# A nanobody interface on the bacterial protein RteC

The surface of RteC covered by this nanobody consists largely of two loops and the ends of the helices beside them. It offers exposed backbone groups, a few aliphatic side chains and charges of both signs. All structures and binding outcomes described here come from computational prediction, not from measurement.

Target sequence: MKQYLFTGRGKNALKKLFIQKVQATITAEMELLNLKIQYPSQFQNRISSLPPSPLYLTDNTNLVEIMELISGLFLSQRVVTHAGTKSPLTEIGRAFEHLFNIKLGDVHKKHESVIKRKPSKATEFLDTLRKAIAEESKKKGYL

Starting nanobody: DVQLQASGGGSVQAGGSLRLSCVASQNDIDFDGFGWYRQVPGSQRERVALISDRGTEYAGSVEGRFTISRDNAKNSIYLQMNNLKPEDSAVYYCRARGDYNYWGQGTQVTVSS

Modelled complex:
């Protein structure tokens, strides 16, 4: 059966050549995938070789406070991708996880949890930050 | 609600060992990390050891003597304390960080000369 498919005339020889090229491409991609599985550190270190951030949160920081920042940035629509389109919530969340060396979990669920808080609680940390800036401005005589 | 129960404290002579345990009421792998802290009356609570997916960290005063570990199957974190010194005497608290910080009630460690 196989030998019948590959015996040939000019059309069959060209078809066989295309099949052989496709098979070679698939084989090469499978071999590359196997190497990535066998040697994950060597293939993934290049893509994920970004150094850890030097910044950490204090022990007293609640991670819901970081979610207030992420939610605010997302809703502001000021954060964009390189292409200039609005950033997905998850990309902002992953950037903050990298920045502070933390694990947030499901950022969509946590964004909803921030939004569902009472108005006085929904921006509690943001209000703390606003007051801190205002107090420093007053202390230095700019107000 | 997450509840942490710390245990394994007690009295031991200097140079001895103790193993502290902390059991969480629920297994929540969304926690950012876990830690052990200690407090002597009249002082601020001090960080002793941390464990997370990023690794472990220790206070300089306990490095090489204490080991933090976790067992996800048992919802537990541990602190193995070797070569104990009188200055290690304190109430030890476990902590888990998620949306909020969750604290155990503490277990007393007393090291006599």
């Amino acid at each position: 059966m196989k030998q019948y498919l590959f015996t040939g005339r000019g059309k069959n020889a060209l078809k066989k050549l295309f099949i052989q090229k496709v098979q070679a491409t698939i084989t090469a991609e499978m071999e590359l995938l196997n190497l990535k599985i066998q040697y994950p550190s060597q293939f993934q270190n290049r893509i994920s070789s970004l150094p850890p951030s030097p910044l950490y949160l204090t022990d007293n920081t609640n991670l819901v406070e970081i979610m207030e920042l992420i939610s605010g940035l997302f809703l502001s629509q000021r954060v964009v991708t390189h292409a200039g389109t609005k950033s997905p919530l998850t990309e902002i969340g992953r950037a903050f996880e990298h920045l502070f060396n933390i694990k947030l979990g499901d950022v969509h669920k946590k964004h909803e949890s921030v939004i569902k808080r009472k108005p006085s609680k929904a921006t509690e940390f943001l209000d703390t930050l606003r007051k801190a800036i205002a107090e420093e401005s007053k202390k230095k005589g700019y107000l | 609600d997450v509840q942490l129960q710390a245990s394994g404290g007690g009295s031991v002579q200097a140079g001895g060992s103790l193993r502290l345990s902390c059991v969480a009421s629920q297994n929540d792998i969304d926690f950012d990390g876990f830690g052990w802290y200690r407090q002597v009356p009249g002082s601020q609570r001090e960080r002793v050891a941390l464990i997370s997916d990023r690794g472990t960290e220790y206070a300089g005063s306990v490095e090489g003597r204490f080991t933090i570990s976790r067992d996800n199957a048992k919802n537990s974190i541990y602190l193995q304390m070797n070569n104990l010194k009188p200055e290690d005497s304190a109430v030890y608290y476990c902590r888990a960080r998620g949306d909020y910080n969750y604290w155990g009630q503490g277990t007393q460690v007393t090291v006599s000369s």

Residues are numbered sequentially along each chain, without an antibody numbering scheme. In the starting design, the binder's CDR3 follows the target from Thr58 to Val64, while framework residues Tyr37 and Arg47 meet the target's Asp59. CDR1 and CDR2 face the target's second loop, from Asn101 to Lys103. Each variant is built on the best design so far and compared with it.

## CDR3 along the Thr58 to Val64 segment

D30E+R97N+Y100I yields a binder predicted to grip the target far less firmly than the starting design. Beforehand, the binder's Arg97 hydrogen bonds to the backbone of target Thr58 and lies against Leu63, Tyr100 rests on target Asn62 and Val64, and Asp30 in CDR1 only grazes the target. The variant has no reliable pose. Asparagine may lack the reach of arginine, and isoleucine the broad face of tyrosine, but their effects cannot be separated.

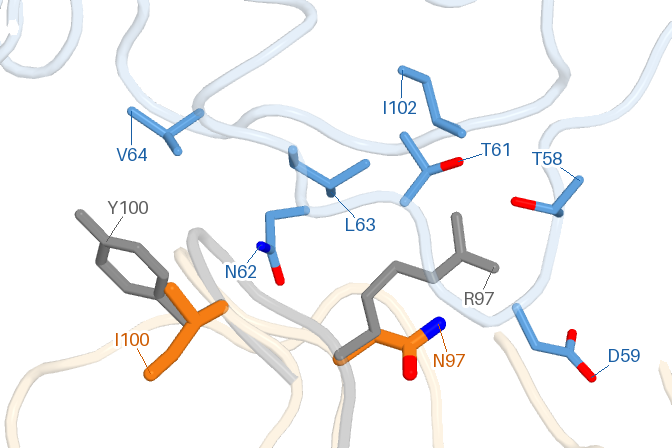
R97N+Y100I laid onto the earlier pose near target Thr58, Asn62, Leu63 and Val64, with old side chains gray, new ones orange and target residues blue. The close-ups each come from a single predicted structure, whose polar contacts are dashed; the text counts only contacts that most of the models share.

D32E+R95N+G98S amounts to a large downgrade in predicted binding. The binder's Asp32 in CDR1 sits against target Leu63 and Ile102 and hydrogen bonds to the backbone of Lys103. Arg95 bonds to the backbone of target Asp59, and Gly98 pairs its main chain with that of Leu63. No convincing complex emerges after the replacements, perhaps because lengthening one side chain and shortening another misplaces their hydrogen bonding groups.

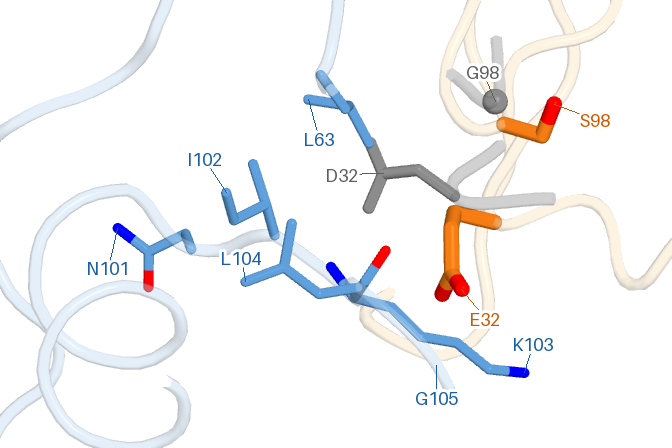
D32E+G98S superimposed on the earlier pose beside target Leu63, Ile102 and Lys103.

I29L+R95G+Y100S sharply weakens predicted binding, and the binder's placement becomes uncertain. Its Ile29 in CDR1 has no lasting contact to lose. The likelier causes lie in CDR3, where glycine removes the side chain that reaches target Asp59 and serine removes the ring that covers Asn62 and Val64.

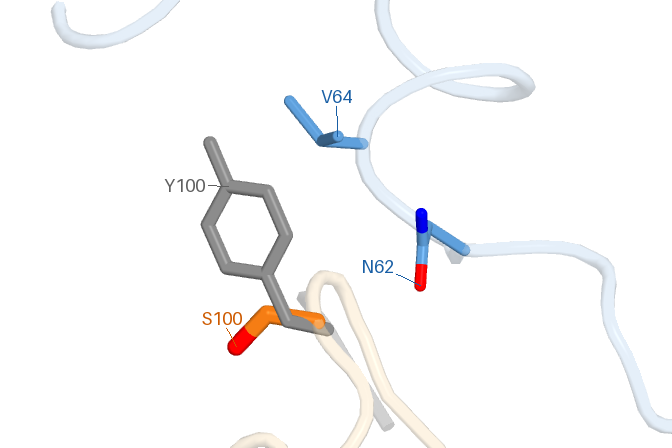
Y100S laid onto the earlier pose next to target Asn62 and Val64.

After R95A+R97I, binding is predicted to deteriorate greatly, again without a dependable pose. Only the two CDR3 arginines change, so the pair evidently matters. Neither alanine nor isoleucine has a side chain that can donate a hydrogen bond, which plausibly leaves the backbone of target Thr58 and Asp59 without its partners.

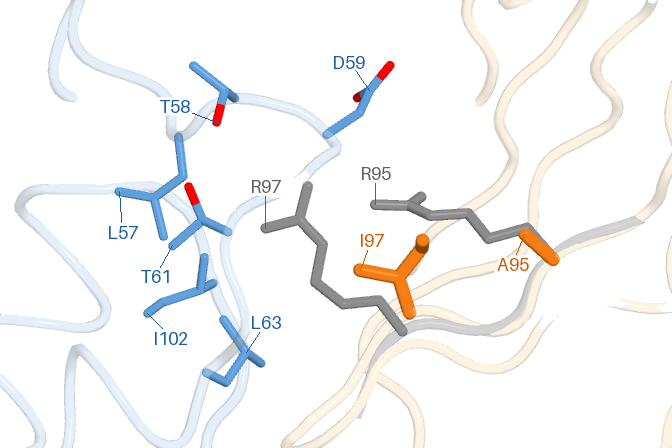
R95A+R97I overlaid on the earlier pose around target Thr58, Asp59 and Leu63.

## Leu63, Lys103 and the surrounding rim

One would expect the G33S+S52D+G98A variant to bind more tightly than the starting design. Binder positions 33 and 52 make no persistent target contact before or after. Ala98 keeps the main-chain bond to target Leu63, while Arg97 loses its bond to Thr58. The contacts do not explain the gain, although replacing glycines might stiffen the loops and lower the cost of ordering them. All three replacements are carried forward.

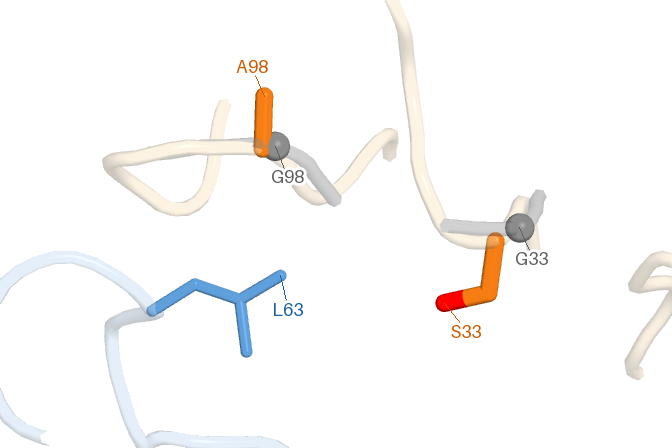
G33S+G98A shown with target Leu63.

D53G+D99N yields a binder predicted to hold the target less firmly than the best design so far. Glycine at CDR2 position 53 gives up the packing and salt bridge with target Lys103. In CDR3, Asn99 preserves the backbone bonds to target Leu63 and Val64, adds packing on Val64 and hydrogen bonds to Ser113, but loses the salt bridge to Lys110. The new neutral contacts apparently do not repay the lost charge pairing.

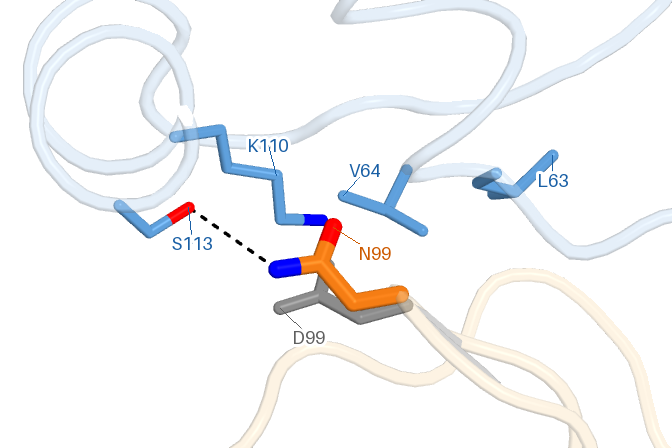
D99N among target Leu63, Val64, Lys110 and Ser113.

D30E+D32I+R54S is modelled as a severe downgrade to binding, with no trustworthy pose. In the best design so far, the binder's Asp30 forms a salt bridge with target Lys103, and Arg54 in CDR2 leans on target Asn101. Isoleucine at position 32 might seem suited to the neighboring target Leu63 and Ile102, but it cannot reproduce the aspartate's hydrogen bond to the Lys103 backbone. That is one possible cause among three changes on the same flank.

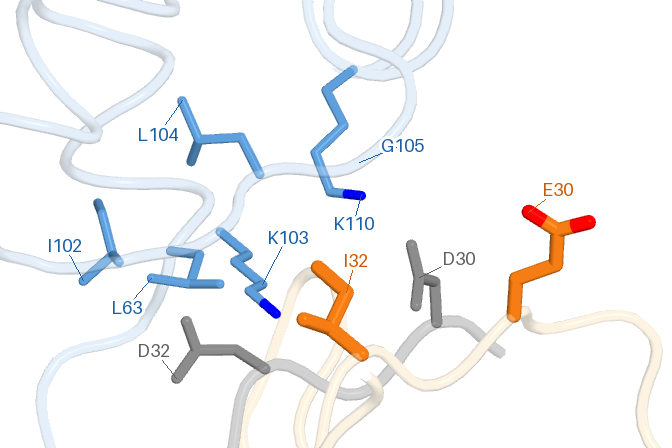
D30E+D32I near target Leu63, Ile102 and Lys103.

D28I+E57K improves predicted binding, and both replacements are kept. Binder position 28 stays clear of the target, and Lys57 in CDR2 merely brushes target Tyr56, where the glutamate had no regular contact. The visible changes occur elsewhere. The binder's Ile29 backbone gains a hydrogen bond to target Lys103, and Arg97 now bonds to the backbone of Thr58 and Thr61, while Asp99 lets go of Lys110. A small shift in seating may be responsible, and that salt bridge appears dispensable.

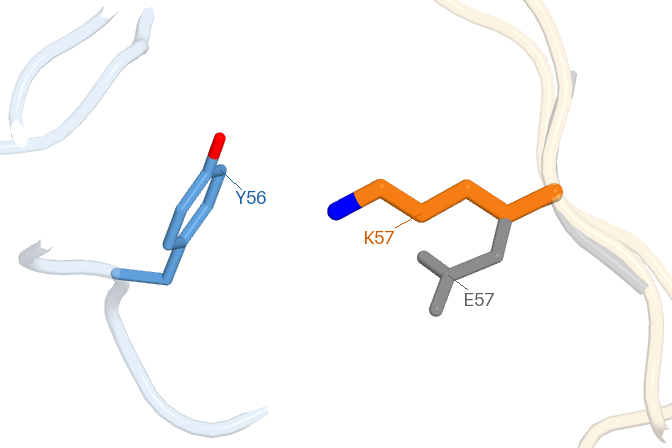
E57K beside target Tyr56.

With D32W+R54P+K57L, predicted binding deteriorates drastically and the complex is no longer well defined. Tryptophan puts a bulky ring where the binder's Asp32 fits against target Leu63, Ile102 and Lys103. Proline cannot supply the hydrogen bonds that Arg54 makes to target Asn101 in this design, and it may distort CDR2. Lys57 has little direct contact to surrender.

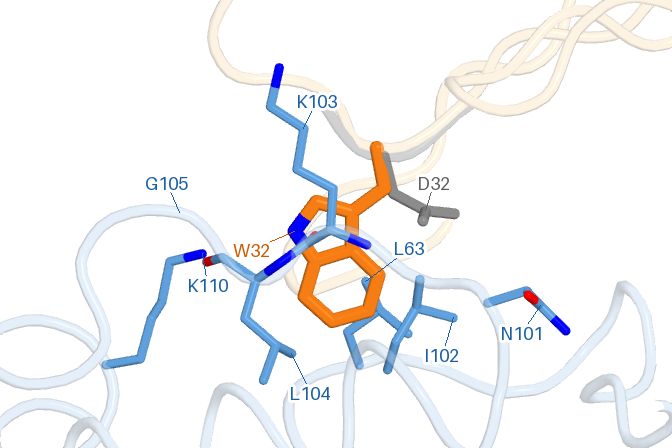
D32W placed on the earlier pose among target Leu63, Ile102 and Lys103.

## The patch around Asn62 and Val64

The D30E+F31Y+Y100V variant would be expected to bind more weakly than the best design so far. In CDR1, Glu30 loses a faint contact with target Lys103, and Tyr31 skims that residue as phenylalanine did. Val100 still touches target Asn62 but no longer reaches Val64, and the binder's Arg97 and Asn101 both lose their bonds to the Thr61 backbone. The tyrosine ring may therefore help seat the rest of CDR3.

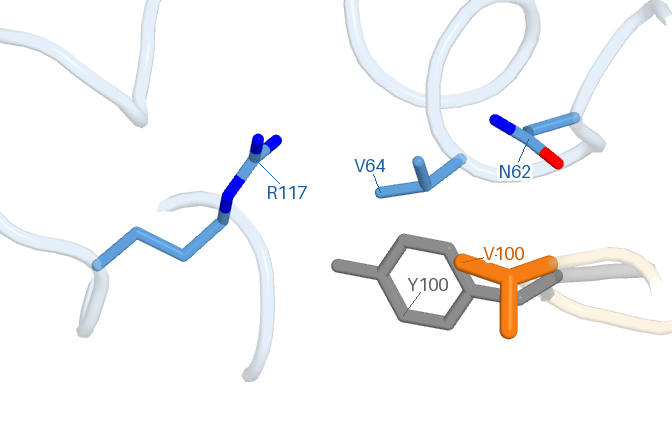
Y100V with target Asn62, Val64 and Arg117.

D53E+D99M+N101S gives a binder with a weaker predicted grip. Glu53 maintains the salt bridge to target Lys103. Met99 retains the backbone pairing and adds packing against target Val64, Met67 and Lys110, though the binder's Tyr100 slips off Asn62. Ser101 still bonds to target Asn62 but lacks the asparagine's bonds to the backbone of Asp59, Asn60 and Thr61. The loss of this polar network probably outweighs the added hydrophobic contact.

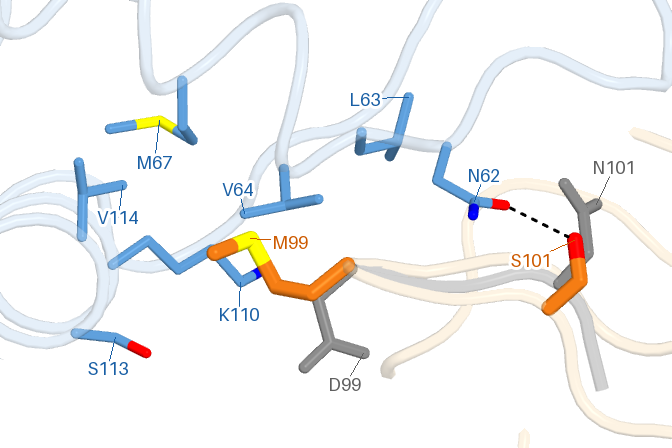
D99M+N101S near target Asn62, Val64, Met67 and Lys110.

D32I+N101G counts as a major downgrade in computed binding, leaving no credible pose. Isoleucine again removes the group that bonds to the target's Lys103 backbone, and glycine removes the binder amide that engages the turn from Asp59 to Asn62. Polar anchors on both target loops disappear together, so neither loss can be blamed alone.

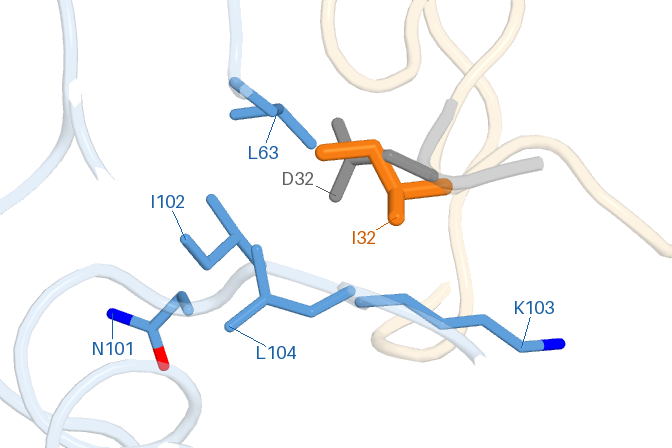
D32I laid onto the earlier pose beside target Leu63, Ile102 and Lys103.

## The two target loops and the edge between them

F31L+D52S+G55Y strengthens predicted binding, and the three replacements are carried forward. Leu31 keeps only a glancing contact with target Lys103, and position 52 returns to its original serine, still without a stable contact. In CDR2, Tyr55 packs against the target's Tyr56 and Asn101, where glycine offered nothing, although the binder's Arg54 loses a bond to the backbone of target Asn101. A ring spanning both target loops is the most plausible source of the gain, but it is not tested alone.

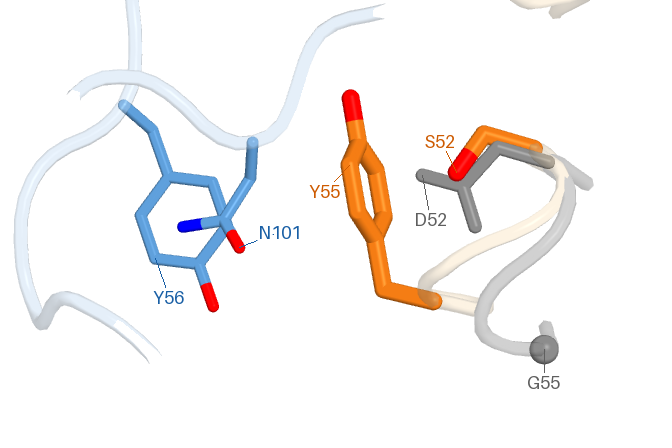
D52S+G55Y with target Tyr56 and Asn101.

Following D32F+R97W, binding is predicted to fall steeply, and the binder finds no settled position. Both original side chains lie against target Leu63, which might suggest room for aromatic packing. However, Asp32 also bonds to the backbone of target Lys103, and Arg97 to that of Thr58 and Thr61. The rings probably crowd this site while failing to replace those bonds.

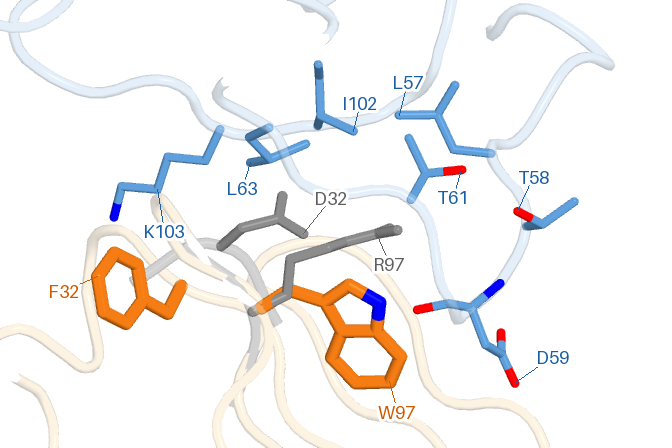
D32F+R97W superimposed on the earlier pose around target Thr58, Thr61, Leu63 and Lys103.

One would expect R97Y+A98M+N101Y to make the binder attach far more weakly, and no pose is predicted with assurance. The binder's Arg97, Ala98 and Asn101 all hydrogen bond to the target backbone between Thr58 and Leu63. Such bonds need a close approach, which two tyrosines and a methionine could obstruct.

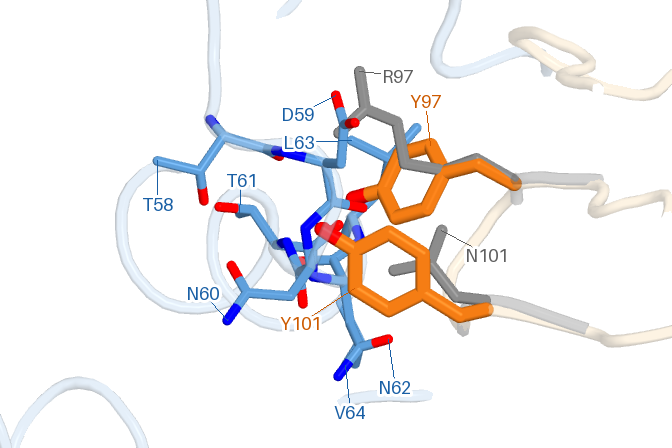
R97Y+N101Y overlaid on the earlier pose along target Thr58 to Val64.

K57R+Y100F+N101D yields a binder predicted to grip much less firmly, although its contacts remain interpretable. Arg57 brushes target Tyr56 as lysine did, and Phe100 preserves the packing on Asn62 and Val64. Asp101, however, loses the asparagine's entire hydrogen bond network, and the binder's Arg97 releases Thr61. A new salt bridge from Arg95 to target Asp59 does not compensate. Aspartate matches asparagine in size, so the likely problem is chemical: its carboxylate cannot donate to backbone carbonyls and may be repelled by Asp59.

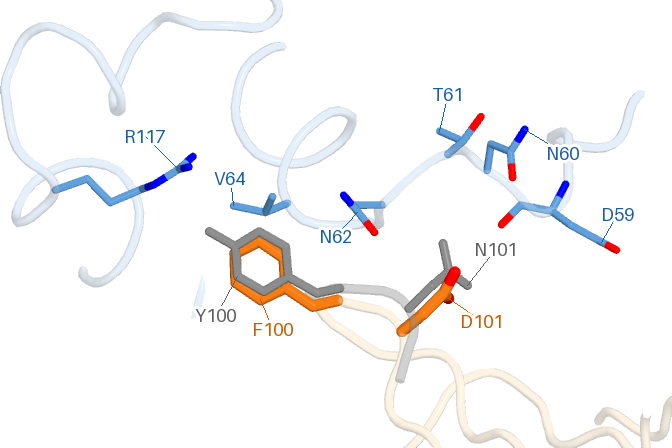
Y100F+N101D near target Asp59, Asn60, Thr61, Asn62 and Val64.

D32E+R97T+Y100F is a pronounced downgrade in predicted binding, with the pose left in doubt. Phenylalanine at binder position 100 maintained its contacts in the previous variant, so suspicion falls on the other replacements. Threonine is probably too short to reach target Thr58 and Thr61. Glutamate keeps the charge of Asp32 but may be too long for its place beside Leu63 and Ile102.

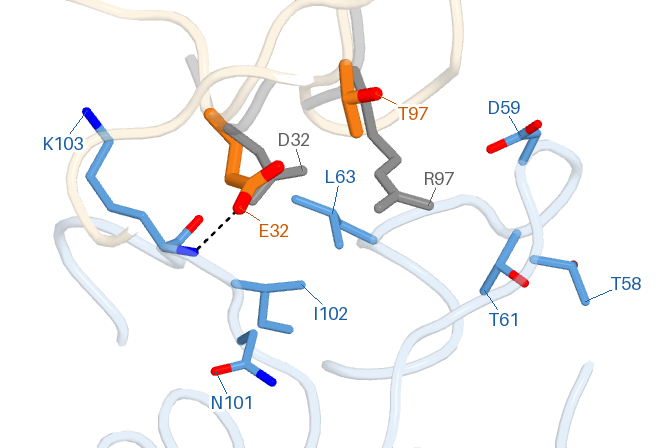
D32E+R97T among target Thr58, Thr61, Leu63, Ile102 and Lys103.

## The interface as a whole

The best design overall carries D28I+F31L+G33S+G55Y+E57K+G98A. It is predicted to bind far better than the starting nanobody, and its interface is modelled with confidence.

Final nanobody: DVQLQASGGGSVQAGGSLRLSCVASQNIIDLDSFGWYRQVPGSQRERVALISDRYTKYAGSVEGRFTISRDNAKNSIYLQMNNLKPEDSAVYYCRARADYNYWGQGTQVTVSS

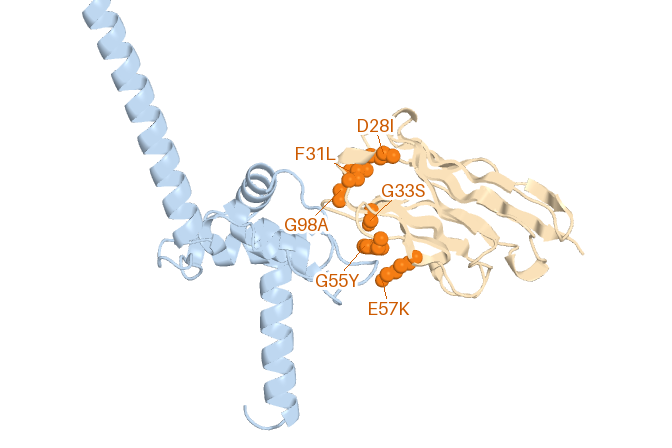
The final complex, with the target pale blue, the binder pale orange and side chains that differ from the start shown as orange spheres.

The predictions favor a binder that satisfies the exposed backbone of RteC with precisely sized polar side chains. At binder position 101 they favor asparagine, for the target's turn from Asp59 to Asn62. Arginines at 95 and 97 reach the backbone of Thr58, Asp59 and Thr61, and a short aspartate at 32 meets that of Lys103. Every variant altering one of these four positions fares worse, though always alongside other replacements.

Around this core, the favored design pairs the main chain of Ala98 and Asp99 with target Leu63 and Val64, and keeps an aromatic ring at 100 over Asn62 and Val64. An acidic residue at 53 complements target Lys103, while framework Tyr37 and Arg47, never varied here, hold Asp59. Added bulk appears best placed at the edge, where Tyr55 meets the target's Tyr56 and Asn101. The predictions argue against shortening the CDR3 arginines, enlarging position 32, placing a negative charge at 101, or trading backbone-directed hydrogen bonds for hydrophobic contact.